The target is a bacterial OsmC family protein: MAGEDLVVNRVQSSSTTTPGRAINHVRDHQLVIDEPTHLGGPGEQITPAEAFLAGVSACGVLLVQGRARDTRVRLDRVEATIEGIRQRSDTSVFQRIEIRFLLAGPSHAEAIDLVDHYKRR

The starting design is a 90-residue minibinder: NNNKEYVVEFIIEFVKDEEEAKEIKKDIEKLAKEVKKDLDDDDDASLRVLVVVQPQVGGGYVVEVEVDGTEKAVERFIRRLRRFLRRRRQ

In silico complex, binder last:
Amino acid sequence: MAGEDLVVNRVQSSSTTTPGRAINHVRDHQLVIDEPTHLGGPGEQITPAEAFLAGVSACGVLLVQGRARDTRVRLDRVEATIEGIRQRSDTSVFQRIEIRFLLAGPSHAEAIDLVDHYKRR
Amino acid sequence: NNNKEYVVEFIIEFVKDEEEAKEIKKDIEKLAKEVKKDLDDDDDASLRVLVVVQPQVGGGYVVEVEVDGTEKAVERFIRRLRRFLRRRRQ
């Protein structure tokens, strides 16, 4: 493996005076997260589940893009759509996650290789 | 030619029991064969399905399904897969 150095990412989350709303601080950035209205939150900002899924899908897009650059594969566009499926009776865990990549530019074989790099994560 | 857009889809099903995960894998592989057989009428259709069962850190298992191919073939398989998975959860 290329290294054994540790990377530490730190996020601080705090309640606010609005019930069901949390504010997150990461370096000089802030992200507001709301519980959905059916859980008593405002439902106006990204939910906790959506923030998690966005991290996963964005990582996929960026890894595919990086692999294409490293292997000199033409990649005109990459999009990822992610869905997390949970039972309404138990929203604490995902039962299924679906990720669809759409790639424009590479051949079929090249597209498979780019996405397989992400799969190995 | 290069204007074609390719679809690669991953489905990750979280399962608590190893024997259930293996049964799901077997059933998904049977489903893939059925869909491929239905596609024999379309020489341009392509479908590849790979299913792997892996243990999950902290307990439990995942059934990972990778699907790639021509858009209509992938959509047909995904539609049947979603129906199959929904029925098992009931």

The site is a strand of the target, running from about Q95 to L103, together with the neighboring helix that carries H108, A111, I112, V115, Y118 and K119. The binder lays its first strand alongside the target's, with Y6, V8, F10, I12 and F14 making backbone hydrogen bonds to target L103, F101, I99, I97 and Q95, respectively. Side chains on one face of this shared sheet point toward the target's helix. Those on the other meet target R96, E98 and R100, as does the binder's second helix. Nothing here is measured in the lab: structures and binding effects alike are computational predictions.

In trial 1, E13Q is predicted to leave binding about the same. Binder E13, on the pairing strand, lies against target R96 and forms a salt bridge with it. Glutamine keeps that packing and replaces the bridge with hydrogen bonds to R96 and the backbone of target Q95, while binder R89 slips off Q95. The gains and losses seem to cancel, and the starting design stays.

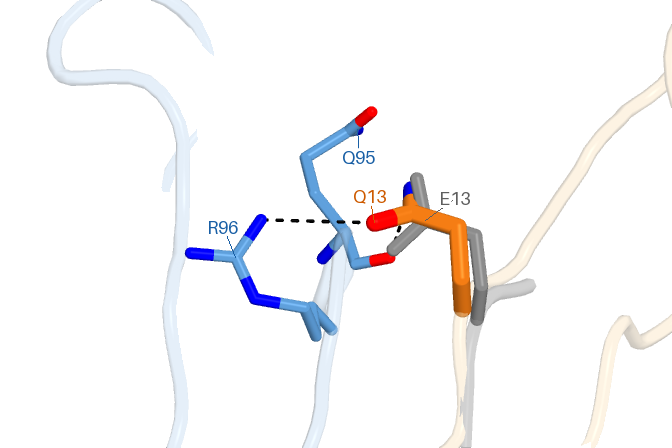
E13Q near target Q95 and R96, with the old side chain in gray, the new one in orange and target residues in blue. Throughout, dashed lines are the polar contacts of just the one model drawn; some don't hold up in repeat predictions, and the text doesn't count them.

For the I12Y variant in trial 2, modelled binding to the target improves. Isoleucine contributes only backbone pairing with target I97. Tyrosine preserves this and also rests its side chain against I97, so the larger ring plausibly covers nonpolar surface that isoleucine leaves open. I12Y is carried forward.

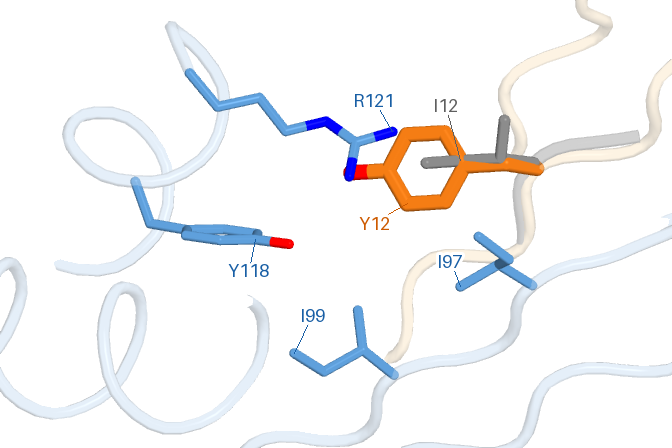
I12Y with target I97, I99, Y118 and R121.

Trial 3 tests E9H+F10L, which is expected to come out far ahead of the best design so far. Binder E9 sits close to target E98, a pairing of like charges. Histidine hydrogen-bonds to E98 instead and still leans on R100. On the opposite face, leucine at position 10 gives up phenylalanine's contact with target F101, keeps V115 and K119, and adds I99 and Y118.

Elsewhere, binder V8 reaches target A111 and binder S46 hydrogen-bonds to H108, though binder E75 loses its salt bridge to R100. Relief of repulsion and a better nonpolar fit are both plausible causes, but neither swap is tried alone. Both are carried forward.

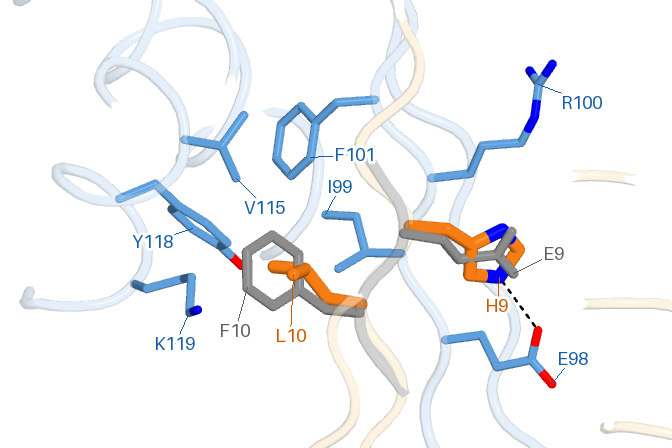
E9H+F10L among target E98, I99, R100, F101, V115, Y118 and K119.

Predicted affinity after E75D, in trial 4, stands above that of the best design so far. By now E75, on the binder's second helix, has no steady contact with the target. Aspartate restores the salt bridge to target R100. The charge is the same, so the shorter side chain probably just places it better. E75D is kept, and the best design so far now carries E9H+F10L+I12Y+E75D.

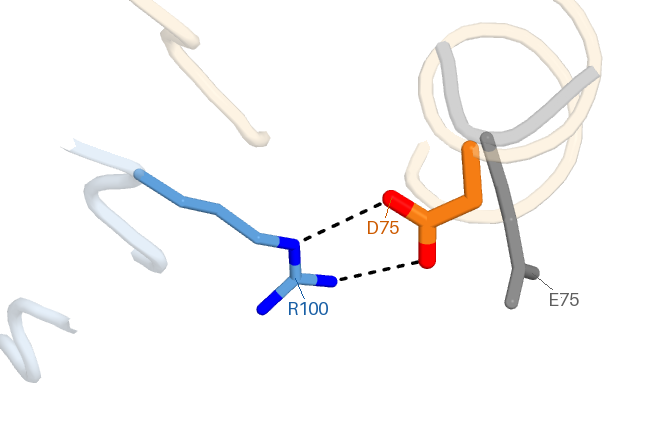
E75D beside target R100.

As for E5P in trial 5, the binder ends up binding worse in the model. Binder E5 sits in the loop leading into the pairing strand, where it forms a salt bridge with target R77 and touches L102 and A104. Proline keeps the touching but has no charge to offer R77, and it restricts the backbone. The V8 contact with target A111 and the S46 bond to H108 also disappear, suggesting that this end of the interface shifts. The swap is dropped.

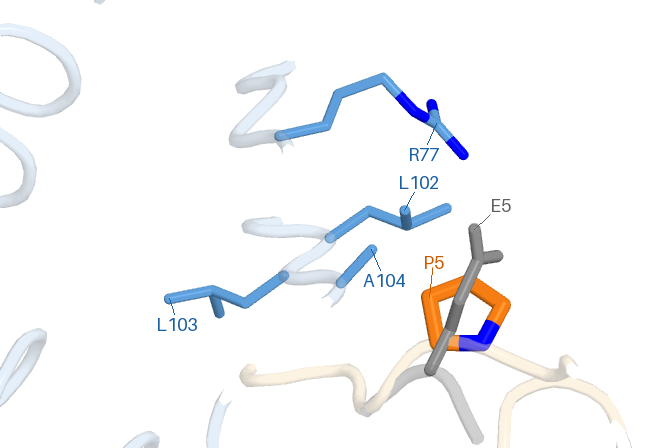
E5P with target R77, L102, L103 and A104.

Versus the best design so far, D68N in trial 6 is predicted to bind worse. On the binder's third strand, aspartate and asparagine both hydrogen-bond to target H108 and lie against I112, so the local contacts do not explain the decline. A charged acceptor may suit the histidine better, and binder V8 also loses touch with target A111. D68 stays.

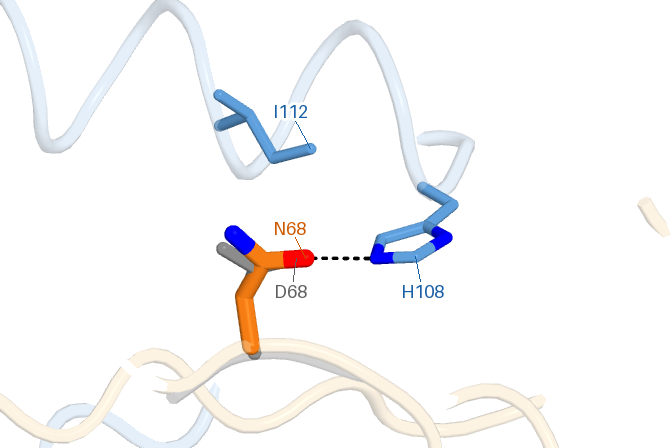
D68N beside target H108 and I112.

In trial 7, N1S+I11V weakens predicted binding. Neither asparagine nor serine at the binder's N-terminus holds a steady contact with the target. At position 11, on the pairing strand, valine lies against target R96 and E98 just as isoleucine does, but with one carbon fewer. The V8 contact with target A111 is lost. This trial alone cannot separate the swaps, and neither is kept.

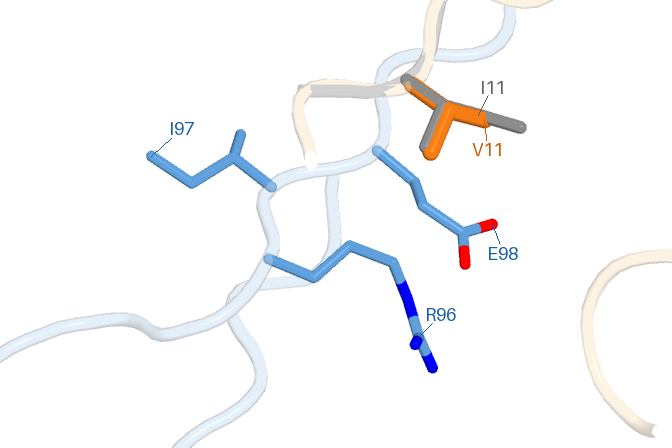
I11V with target R96, I97 and E98.

For the E5P+I11V variant in trial 8, computed binding deteriorates. Proline again forfeits the salt bridge to target R77, while valine keeps isoleucine's neighbors. Along the target's helix, binder Y6 moves from S107 to A111 and I112, V8 leaves A111, and L10 leaves V115. The new tyrosine contacts apparently do not repay the losses, and the pair is set aside.

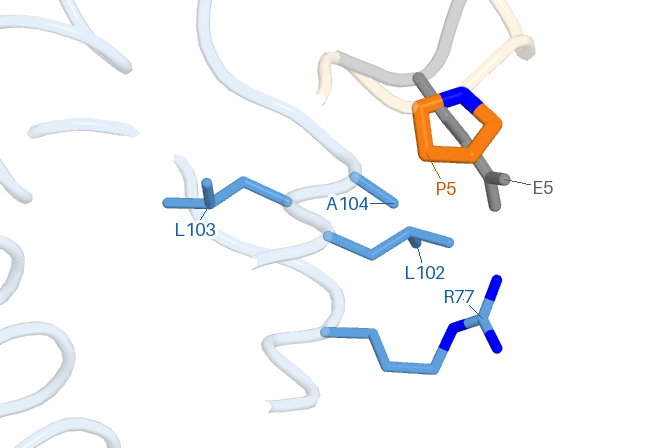
E5P, one swap of the pair, with target R77, L102, L103 and A104.

Trial 9 tests I11V alone, and it is expected to fall behind the best design so far. Valine still touches target R96 and E98, and binder V8 again loses A111. This swap is therefore sufficient for a decline without N1S or E5P. Arginine and glutamate have nonpolar stems beneath their charged tips, and isoleucine's extra carbon may cover those stems more fully. I11 stays.

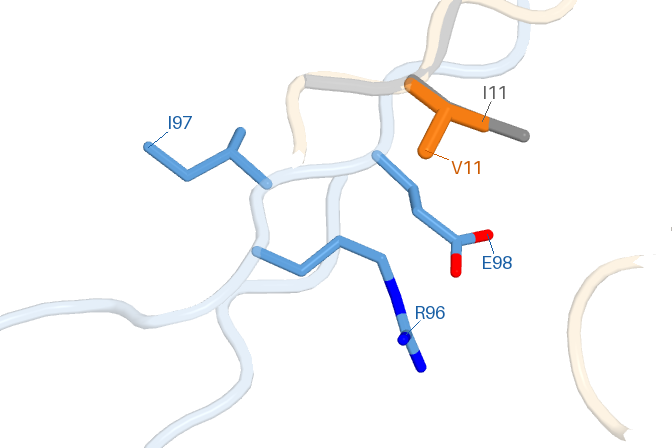
I11V on its own, facing target R96, I97 and E98.

Predicted affinity after E13D, in trial 10, stands below that of the best design so far. Aspartate still touches target R96 but makes no salt bridge, and binder V8 and L10 lose target A111 and V115. Recall that neutral glutamine, which is as long as glutamate, is tolerated here in the starting design. Reaching R96 with a polar group thus seems to matter more than carrying a charge. E13 stays.

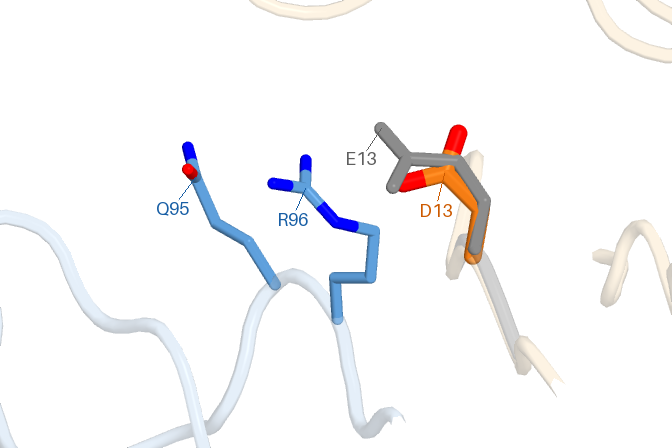
E13D near target Q95 and R96.

As for Y6L+V8D in trial 11, modelled binding ends up far worse. Both positions keep their backbone pairing. Leucine retains tyrosine's contacts with target S107 and H108 and adds A111, whereas aspartate loses valine's contact with A111 and puts a charge against nonpolar V115. Binder E5 also leaves target A104, and the S46 bond to H108 breaks. Taking a carboxylate out of water without a partner is costly, so V8D is the likelier cause, although it is not isolated. Both swaps are discarded.

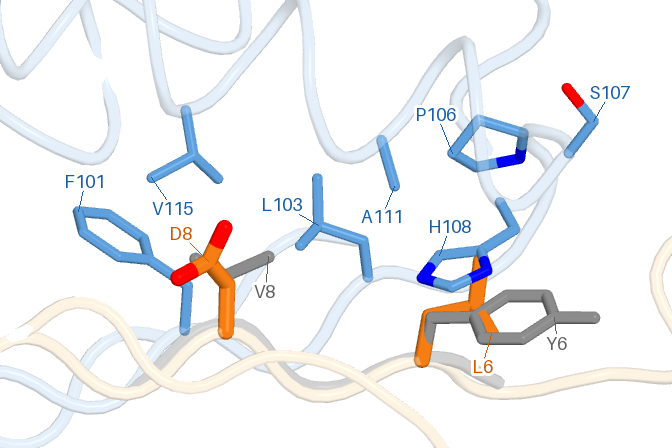
Y6L+V8D among target F101, L103, S107, H108, A111 and V115.

Versus the best design so far, R76K in trial 12 is predicted to bind about equally well. Position 76 is on the binder's second helix, and neither arginine nor lysine there engages the target steadily. Exchanging one positive residue for another away from the contact surface would be expected to matter little. R76 stays.

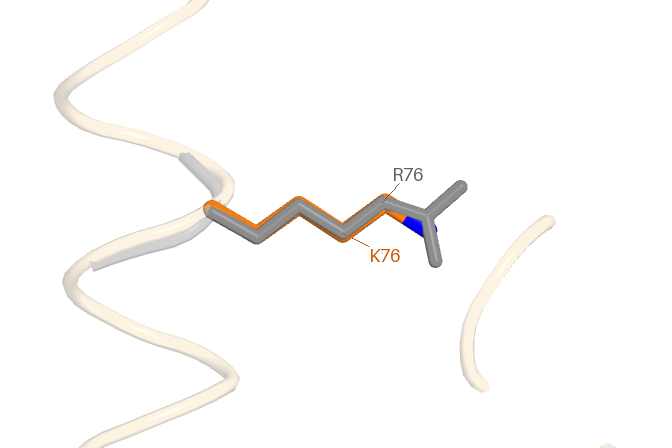
R76K, with no target residue close enough to be drawn.

In trial 13, L85E weakens computed binding. Leucine, on the binder's second helix, rests against target R96, and glutamate replaces that packing with a salt bridge. Meanwhile binder F14 loses its side-chain contacts with target R96 and I97, and E5 leaves L102. R96 already has an acidic partner in binder E13, so nonpolar support may be worth more here than another charge. L85 stays.

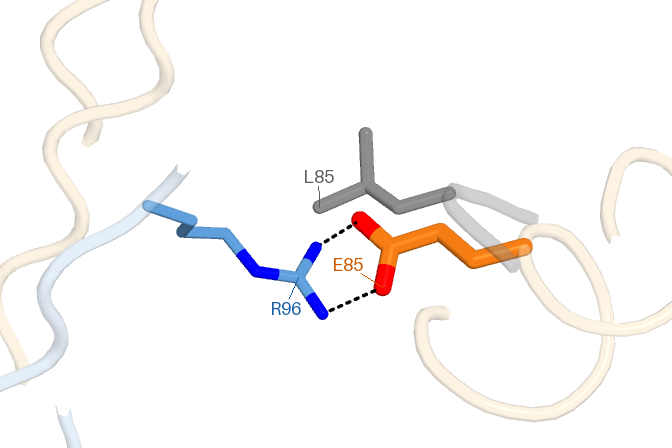
L85E beside target R96.

For the D68N+R76K variant in trial 14, predicted binding declines. N68 keeps aspartate's contacts with target H108 and I112, and K76 stays clear of the target, but binder V8 and L10 lose target A111 and V115. Given how each swap fares alone, D68N probably accounts for the result. Neither is kept.

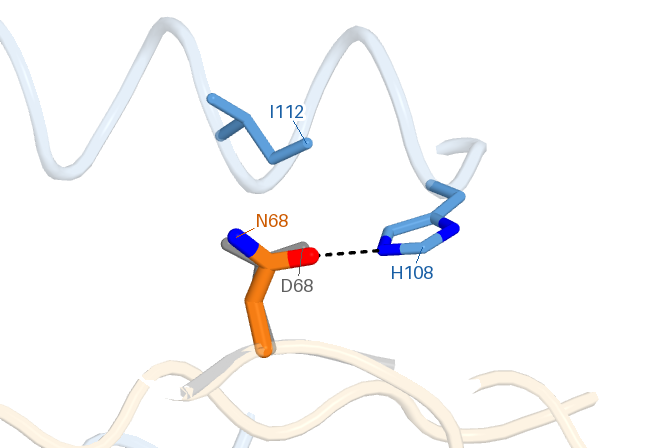
D68N, one swap of the pair, with target H108 and I112.

Trial 15 tests S46I, which is expected to come out level with the best design so far. Serine, in a binder loop, hydrogen-bonds to target H108, while isoleucine lies against that residue instead. A histidine ring offers both polar atoms and a flat face, so the two contacts may be of similar value. S46 stays.

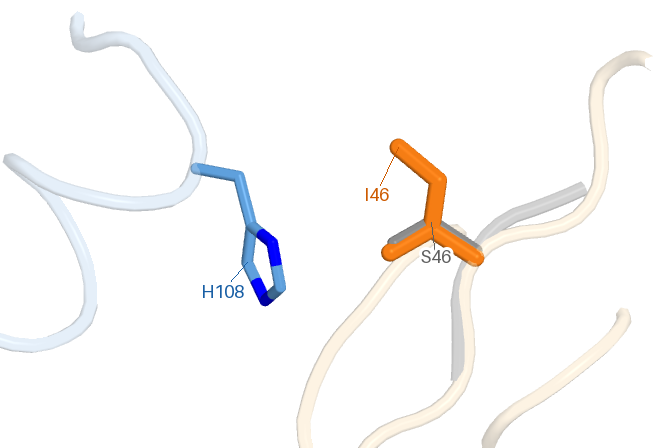
S46I beside target H108.

Predicted affinity after E5K+R48F, in trial 16, stands far below that of the best design so far. Lysine loses the salt bridge to target R77 and the contact with A104, keeping only L102, and brings a positive charge to a spot that an acid suited. On the binder's second strand, R48 lies against target I112, but phenylalanine finds no steady contact. Binder V8, L10 and D68 also lose their hold on target A111, V115 and H108, respectively. Either swap could contribute, and both are dropped.

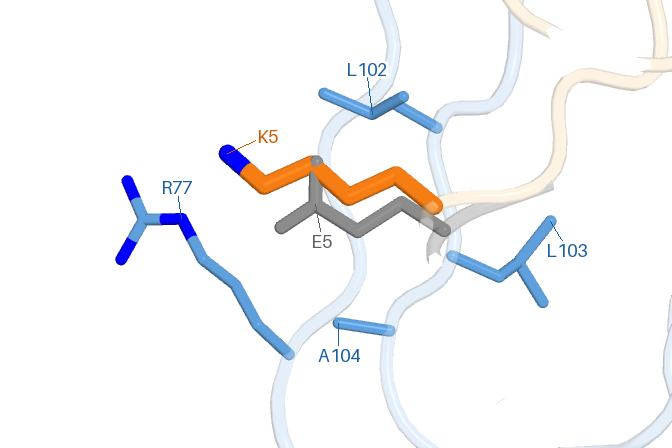
E5K, one swap of the pair, with target R77, L102, L103 and A104.

The best design overall is the one from trial 4, carrying E9H+F10L+I12Y+E75D. Its interface is modelled with confidence, and it is predicted to bind far better than the start.

Its sequence is: NNNKEYVVHLIYEFVKDEEEAKEIKKDIEKLAKEVKKDLDDDDDASLRVLVVVQPQVGGGYVVEVEVDGTEKAVDRFIRRLRRFLRRRRQ

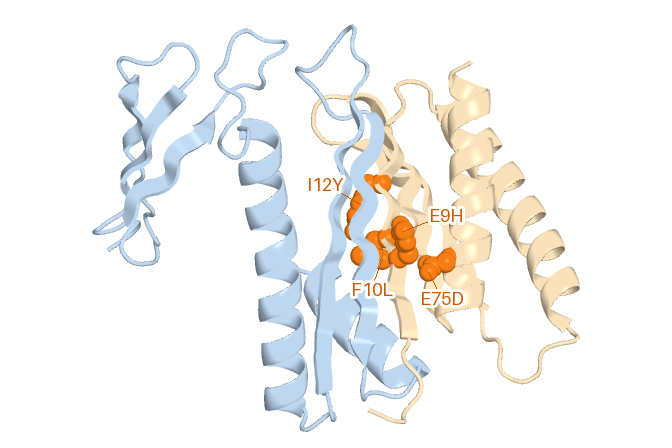
The whole final complex, with the target in pale blue, the binder in pale orange and the side chains that differ from the start as orange spheres.

The predictions favor a binder that pairs a strand, positions 6 to 14, with target Q95 to L103. Toward the target's helix they favor nonpolar side chains: valine at 8 against A111 and V115, and leucine at 10 against V115, Y118 and K119, though the evidence for each comes from paired swaps. Tyrosine is preferred to isoleucine at 12, even if its side-chain contact with I97 does not persist in the final model.

On the charged face, the favored residues are histidine at 9 beside target E98 (introduced together with L10), isoleucine at 11 and leucine at 85 against R96, a long polar residue at 13 to reach R96, and aspartate at 75 for R100. At the edges, binder E5 pairs with target R77 and binder D68 with H108, while positions 46 and 76 tolerate the swaps tried.

The models argue against shortening 11 or 13, removing the acid at 5 or 68, and trading the packing at 85 for a salt bridge. More tentatively, they warn against an acid beside target E98 or against V115, and against giving up binder R48's contact with target I112.